Scientist: The binder covers a mostly helical face of the target, an HTH HARE-type domain-containing protein from Eubacteriales, where charged side chains surround hydrophobic ones. It is an antibody Fv, and each chain is numbered sequentially.

The target is: MSEFDQFLDIQREIAEATLKIIDKYKGEEAPKKQRTYKLNLVEDILRSAGKPLHISEIIEIAERRFNVTLERDSIVSALVKKVKVGQKFIRTAPNTFSLKKGDGHD

The starting heavy and light chains are: VH: QVQLVESGGGVVQPGRSLRLSCAASGFTFSEYLMHWVRQAPGKGLEWVAVMSSDGSITDYVDSVKGRFTISRDNSKNTLYLQMNRLRAEDTAVYYCARIGFGLKGSEDEDDDDGKPVWGQGTTVTVSS VL: DIQMTQSPSSLSASVGDRVTITCRASQGISDDLGWYQQKPGKAPKRLIYAASSLASGVPSRFSGSGSGTEFTLTISSVQPEDFVTYYCLQLDSNPLTFGGGTKVEIK

Predicted complex (target, then binder):
């Protein structure tokens, strides 16, 4: 292994460690922040659809229209938590979600 | 009434920049995906860009990627399009739009979700 | 990207004629297709959504049909205000793409 290859390997490790430290101080790796952005996208999808959608449809639209991968178990868990506390979403049928009625008309 | 009003169009030389604005009223702008659509003189409609309600997600037609930036200020109910390195082919009327997905069973007389709203357009002319 | 081939690019008709406009998608888009009308100097107005659903406030002489890759807009009895341009729009995936347009002209 050349000394230049070793130098590049060390530089890679330093860069990766630096990114870890930056993420730790900023909290940007927090699953909560990631879920918030993806839940906002689910809200956008439901509002633009104008009707209840099955989770499979929500995931498909997120991928096809927004190039965002929603992991089914993660997003369903997040939606169910919001439904339980009465925030933004309701479940209208098994694995089927819409926005809460009564938030006012647009 | 629900309304979108574009502004900021004009005549510019190639390579210059313009920033378009779109003022929204009559609906909760901060809750909606917003789009830009353009139409060159005597030509058809072309989708340009979309931005999610919180601004975290964007997408663009390939011909404008790296040159155009969509943005929004939800506190001002305003959508923007920053257009850099303008080319003659960017000459068009630019529309701001709320498009919706147009899904079967989505339209309801008592519900505005999923219904489209278009502005009147603003004209951008790029010529030497 | 999904290409929308709209035909014809123009047609001539008399008041009362039946007018048919078609769009073909380069790949299946199920029923994620809208039809828009555009008057000169104005923004597009949605006529049909979900391939066959009539938008609110649109006259019943307009109808849409098709699914998958082949779609048709029909005006059963064209009226003087209908001599304008029509576009299909696929809403299946980004980039959203319009057909090339059909100008309906008075004979």
């Amino acid at each position: 292994m050349s000394e230049f290859d070793q130098f590049l390997d060390i530089q890679r490790e330093i860069a990766e460690a630096t990114l870890k430290i930056i993420d730790k101080y900023k909290g940007e790796e927090a699953p909560k922040k990631q879920r918030t952005y993806k839940l906002n996208l689910v809200e956008d999808i439901l509002r633009s659809a104008g009707k209840p959608l099955h989770i499979s449809e929500i995931i498909e639209i997120a991928e096809r229209r927004f190039n965002v991968t929603l992991e089914r178990d993660s997003i369903v868990s997040a939606l169910v938590k919001k439904v339980k506390v009465g925030q933004k979403f309701i479940r209208t049928a098994p694995n089927t979600f819409s926005l809460k009625k009564g938030d006012g008309h647009d | 009434q629900v309304q979108l009003v574009e502004s900021g169009g004009g005549v510019v030389q190639p390579g210059r920049s313009l920033r378009l604005s779109c003022a929204a009223s009559g609906f909760t702008f901060s809750e909606y995906l917003m789009h830009w659509v353009r139409q060159a003189p005597g030509k058809g409609l072309e989708w340009v860009a979309v931005m999610s309600s919180d601004g975290s997600i964007t997408d663009y037609v390939d011909s404008v990627k790296g040159r155009f930036t969509i943005s929004r200020d939800n506190s001002k109910n305003t959508l923007y399009l920053q257009m850099n390195r303008l080319r003659a082919e960017d000459t068009a009327v630019y529309y701001c739009a709320r498009i919706g997905f147009g899904l079967k069973g989505s339209e309801d007389e008592d519900d505005d979700d999923g219904k489209p709203v278009w502005g009147q357009g603003t004209t951008v002319t790029v010529s030497s | 990207d999904i290409q929308m081939t709209q035909s014809p690019s123009s047609l001539s008709a008399s008041v009362g004629d039946r007018v048919t406009i078609t769009c073909r998608a380069s790949q299946g888009i199920s029923d994620d297709l809208g039809w828009y009308q555009q008057k000169p100097g104005k923004a597009p107005k949605r006529l049909i959504y979900a391939a066959s659903s009539l938008a609110s406030g649109v006259p019943s002489r307009f109808s849409g049909s098709g699914s998958g890759t082949e779609f048709t807009l029909t005006i059963s009895s064209v009226q003087p205000e209908d001599f304008v341009t029509y576009y299909c729009l696929q809403l299946d995936s980004n980039p959203l793409t319009f057909g090339g347009g059909t100008k309906v002209e008075i004979k």

How do they meet?

Colleague: Every structure and outcome here is computed, and none is measured. Heavy S53 and D54 hydrogen-bond to target D44 and N40, while heavy I57 rests on target Y37, L41 and F66. The heavy CDR3 loop follows target R47 through K51, with heavy F101 against target I45, S48, A49, I61, R65 and F66. The light chain holds target R64 and R65.

Scientist: What happens with heavy S53→D, light D92→S and light N94→L together?

Colleague: Predicted affinity decreases sharply. The mutant has no reliable pose, so only the old contacts can guide us. Aspartate at heavy 53 would put a negative charge beside target D44. Light D92 gives up its salt bridge to target R64, and leucine cannot make the side-chain hydrogen bonds that light N94 offers target R65. Any of these could contribute.

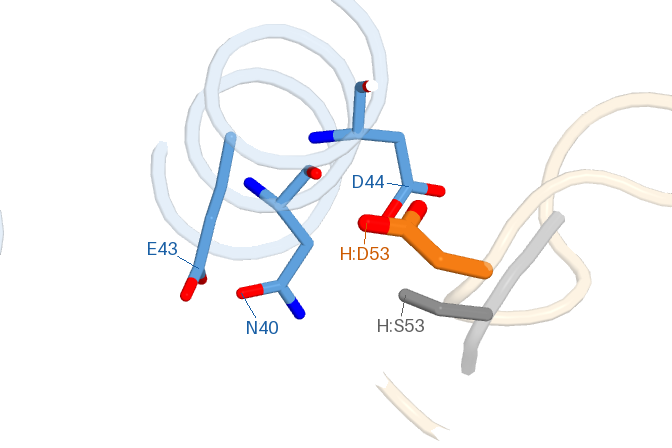
Heavy S53→D is laid onto the earlier pose near target N40, E43 and D44, with the old side chain gray, the new one orange and target residues blue. The close-ups each come from a single predicted structure, whose polar contacts are dashed; a bond that most other predictions lack is treated as absent in the text.

Scientist: What about heavy G26→F, F101→Y and D113→F?

Colleague: This mutant is expected to be a much weaker binder, and its placement is uncertain. Heavy G26 only grazes the target, and heavy D113 lies against target R47. Tyrosine at heavy 101 would bring a hydroxyl into largely hydrophobic surroundings, which may be costly, but its effect cannot be separated from the others.

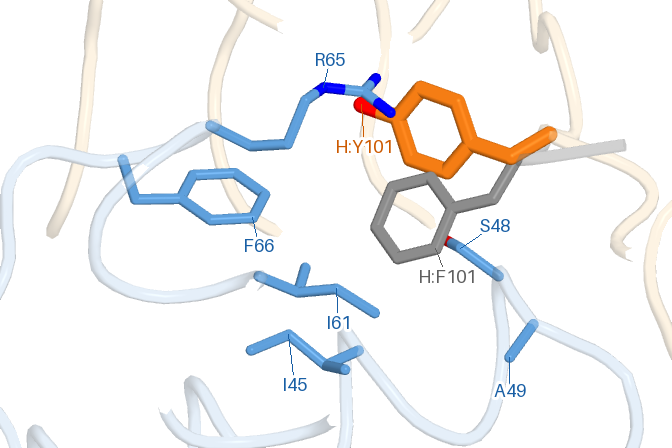
Heavy F101→Y is overlaid on the earlier pose with target I45, S48, A49, I61, R65 and F66.

Scientist: And heavy F101→M alone?

Colleague: There is a large decrease in predicted affinity, and no dependable pose emerges. Methionine is hydrophobic but flexible, and lacks the flat ring that fits among target I45, I61 and F66. I infer that the starting design relies heavily on that packing.

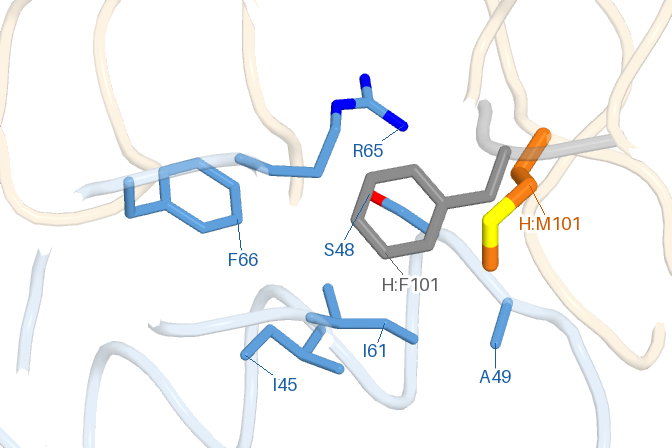
Heavy F101→M is placed on the earlier pose beside target I45, S48, A49, I61, R65 and F66.

Scientist: How does heavy L33→I fare with heavy G100→Q and light D92→Y?

Colleague: Predicted affinity increases, and this mutant becomes the parent sequence. Heavy I33 touches target D44 and F66 as leucine does, and heavy Q100 only brushes target R47 and S48. Light Y92 keeps the backbone hydrogen bond to target R64 but trades the salt bridge for packing, plausible chemistry for an aromatic ring beside arginine. Heavy F101 and E107 gain hydrogen bonds to target S48 and G50, while heavy G114 loses its bond to target R47. No single substitution can take the credit.

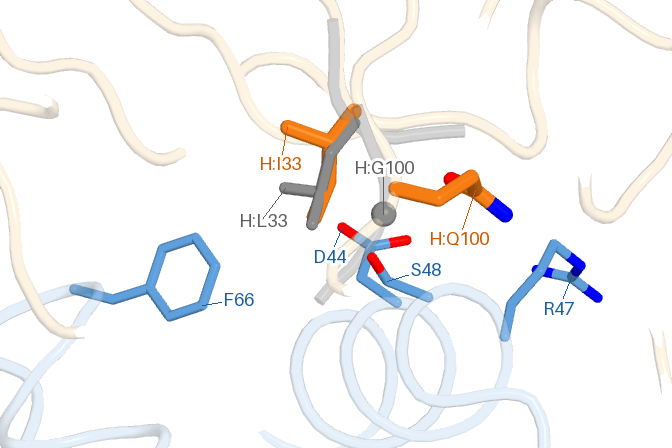
Heavy L33→I and G100→Q appear with target D44, R47, S48 and F66.

Scientist: What does heavy G102→L do?

Colleague: The mutant is expected to be a stronger binder, so it is carried forward as the parent sequence. Where glycine hardly reaches target S48, heavy L102 makes a backbone-to-backbone hydrogen bond with it. Heavy L103 pairs likewise with target A49, and heavy Q100 bonds to the backbone of target R47 and settles against S48, although heavy F101 leaves target I61 and F66. Since the leucine side chain shows no packing on the target, replacing a flexible glycine probably helps by shaping the loop.

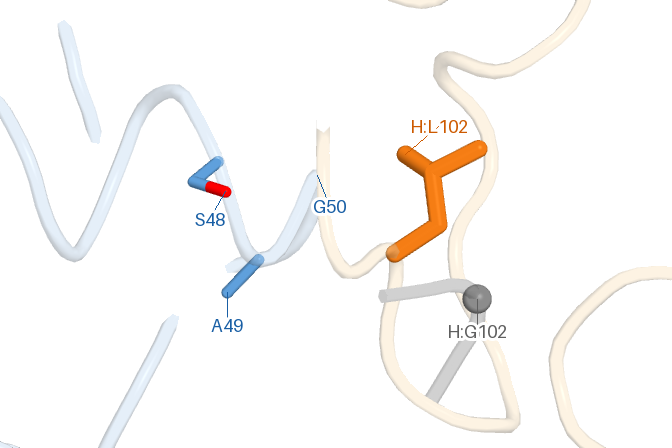
Heavy G102→L is shown beside target S48, A49 and G50.

Scientist: Suppose we make heavy E31→D.

Colleague: Predicted affinity is essentially unchanged, and the parent sequence stays. The shorter aspartate loses the salt bridge to target R47 but keeps the packing and backbone hydrogen bond. Either acid sits near the like charge of target E43, which may limit what a negative charge earns here.

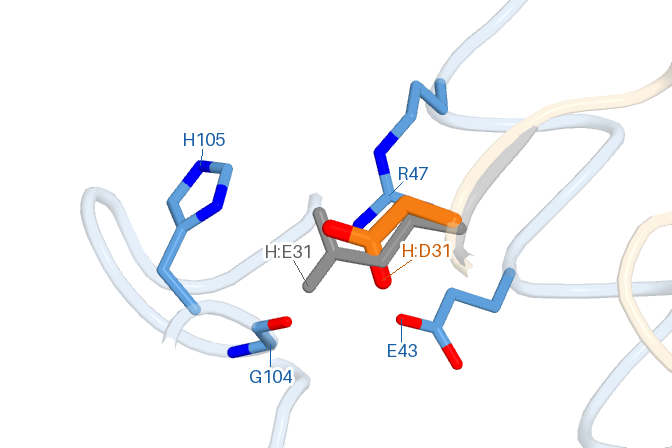
Heavy E31→D is drawn with target E43, R47, G104 and H105.

Scientist: And heavy I57→F?

Colleague: That mutant is expected to be a weaker binder. In the parent sequence, isoleucine contacts target Y37, L41, F66 and V68, whereas phenylalanine keeps only F66. Heavy D54 also loses packing on target N40, and heavy Q100 and F101 loosen their hold on target S48. This patch seems to suit a compact, branched side chain better than a large ring.

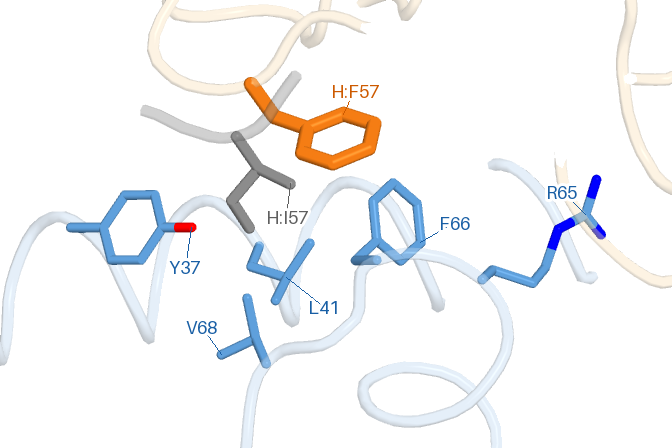
Heavy I57→F appears among target Y37, L41, R65, F66 and V68.

Scientist: What is the effect of heavy G105→P?

Colleague: Predicted affinity decreases. The glycine skims target K51, and the proline skims A49 and G50 instead. Heavy F101 regains target I61, but heavy S106 no longer rests on target G50. Proline restricts the backbone, perhaps into a shape that fits this turn less well.

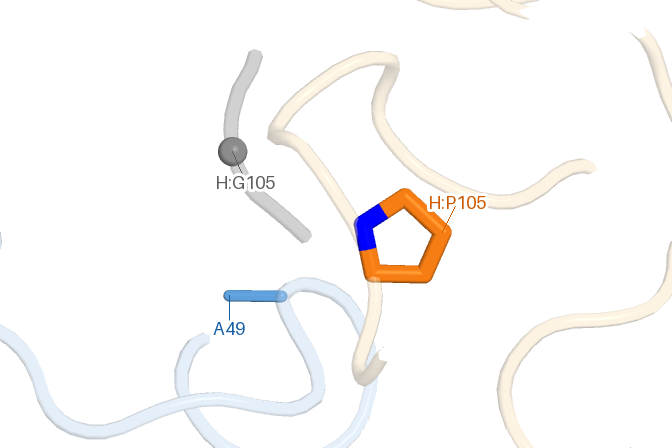
Heavy G105→P is shown near target A49, with the old binder laid onto the new pose.

Scientist: What if heavy E31→D, F101→M and S106→A are combined?

Colleague: The mutant is expected to bind about as well as the parent sequence, which is retained. Heavy D31 keeps the salt bridge to target R47 this time. Heavy M101 keeps a hydrogen bond to target S48 and packing on R65, but loses the backbone pairing with S48 and packing on S48 and A49. Heavy A106 still touches target G50 without serine's hydrogen bond, and heavy Q100 loses its bond to target R47. Methionine is tolerated here, unlike in the starting design, possibly because the loop's added backbone bonds reduce its dependence on the ring.

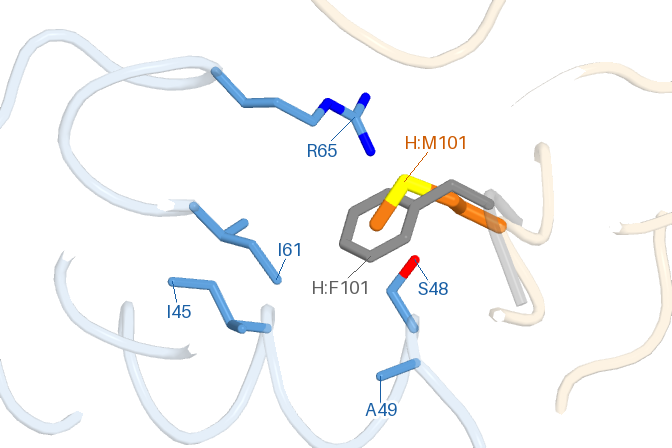
Heavy F101→M is drawn with target I45, S48, A49, I61 and R65.

Scientist: And heavy Y32→D, F101→M and S106→Y?

Colleague: Here predicted affinity decreases. Heavy Y32 lies against target R47, which aspartate scarcely reaches despite its opposite charge. Heavy Y106 touches target G50 but loses the hydrogen bond, and heavy Q100 again releases target R47. Heavy M101 preserves phenylalanine's contacts and adds target I61, so I suspect heavy 32 or 106, though neither is isolated.

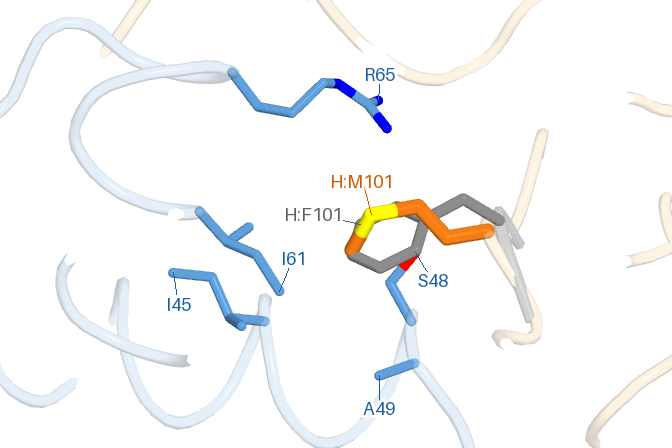
Heavy F101→M sits beside target I45, S48, A49, I61 and R65.

Scientist: How about light Y92→W?

Colleague: A weaker binder is expected. Both residues pack against target R64 and hydrogen-bond to it through their backbone, so the contacts do not explain the difference.

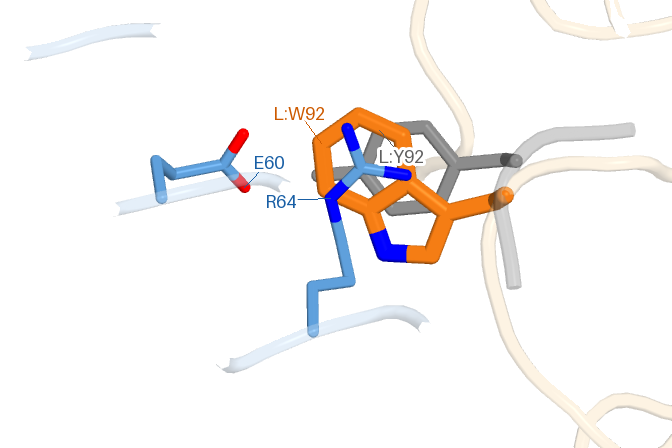
Light Y92→W appears with target E60 and R64.

Scientist: What comes of heavy L103→F?

Colleague: Predicted affinity decreases. The ring keeps leucine's packing on target A49 and K51 and reaches I61, but the backbone pairing with A49 disappears, as does that of heavy L102 with target S48. Heavy F101 loses target A49, and heavy S106 gains a hydrogen bond to A49 while losing packing on G50. The added bulk seems to push the loop out of alignment.

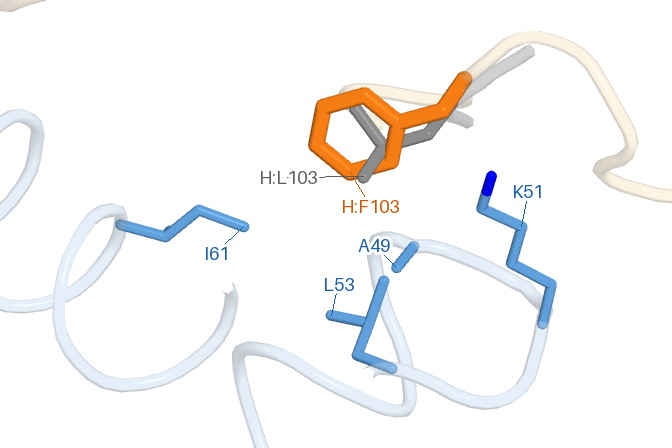
Heavy L103→F is shown with target A49, K51, L53 and I61.

Scientist: And heavy Y32→F?

Colleague: Expected binding stays about level, so the parent sequence keeps tyrosine. Both rings lie against target R47, suggesting that the hydroxyl adds little.

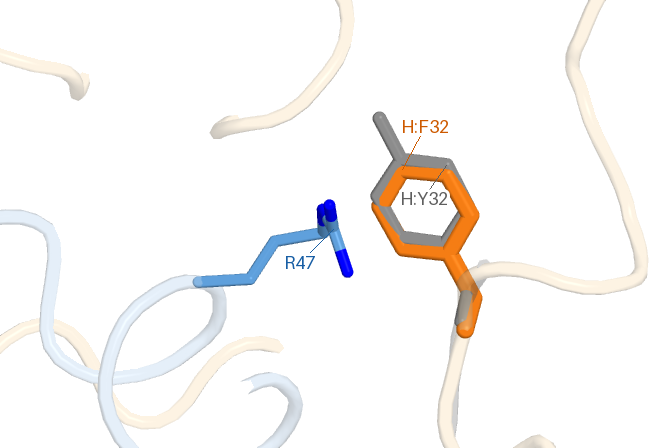
Heavy Y32→F is drawn next to target R47.

Scientist: What about heavy E31→M and G105→K with light Y92→N?

Colleague: This mutant is expected to be a weaker binder. Heavy M31 escapes the like charge of target E43 but forfeits the salt bridge to R47, and heavy K105 finds no lasting partner. Light N92 keeps tyrosine's contacts and adds a hydrogen bond to target R64, while heavy F101 regains target I61. However, heavy Q100 and K104 lose hydrogen bonds to target R47 and K51, and heavy S106 loses packing on G50. A disturbed loop may be responsible, but the substitutions cannot be judged separately.

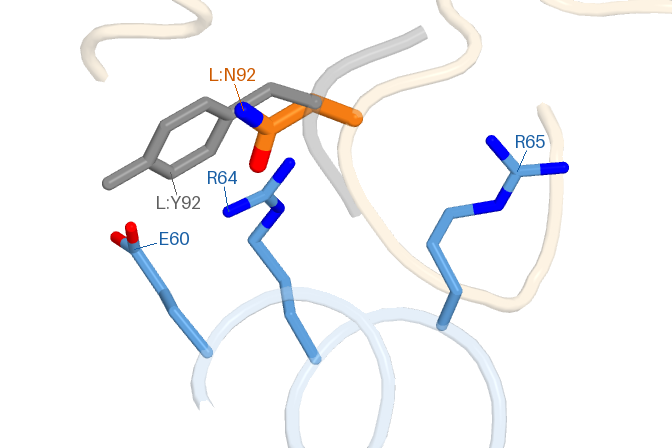
Light Y92→N appears with target E60, R64 and R65.

Scientist: Which design is best overall?

Colleague: The parent sequence carrying heavy L33→I, G100→Q and G102→L with light D92→Y. Its interface is modelled with confidence, and it is expected to be a stronger binder than the starting design.

Its sequences are: VH: QVQLVESGGGVVQPGRSLRLSCAASGFTFSEYIMHWVRQAPGKGLEWVAVMSSDGSITDYVDSVKGRFTISRDNSKNTLYLQMNRLRAEDTAVYYCARIQFLLKGSEDEDDDDGKPVWGQGTTVTVSS VL: DIQMTQSPSSLSASVGDRVTITCRASQGISDDLGWYQQKPGKAPKRLIYAASSLASGVPSRFSGSGSGTEFTLTISSVQPEDFVTYYCLQLYSNPLTFGGGTKVEIK

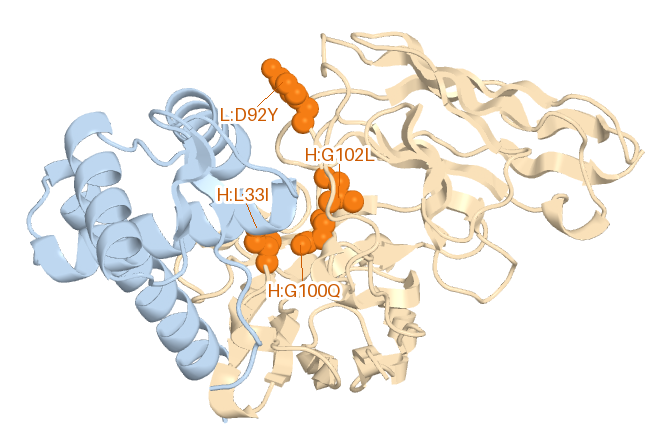
The whole final complex is shown with the target pale blue, the binder pale orange and side chains that differ from the start as orange spheres.

Scientist: So what does this target want from a binder?

Colleague: The predictions favor a heavy CDR3 loop that hydrogen-bonds along target R47 through K51, with glutamine at heavy 100, leucine at 102 and 103, and glycine at 105. Phenylalanine is the safer choice at heavy 101, since tolerance of methionine depends on the surrounding sequence. They also favor isoleucine at heavy 57 for the patch around target L41 and F66, an aromatic ring at heavy 32 and either acid at heavy 31 for target R47, and tyrosine at light 92 for target R64. Heavy S53, heavy D54 and light N94 supply polar partners for target D44, N40 and R65.

They disfavor phenylalanine at heavy 57 or 103, tryptophan at light 92 and proline at heavy 105. An acid facing target D44 looks risky too, though it appears only alongside other substitutions. Above all, they discourage gaining side-chain contact at the expense of the loop's backbone pairing.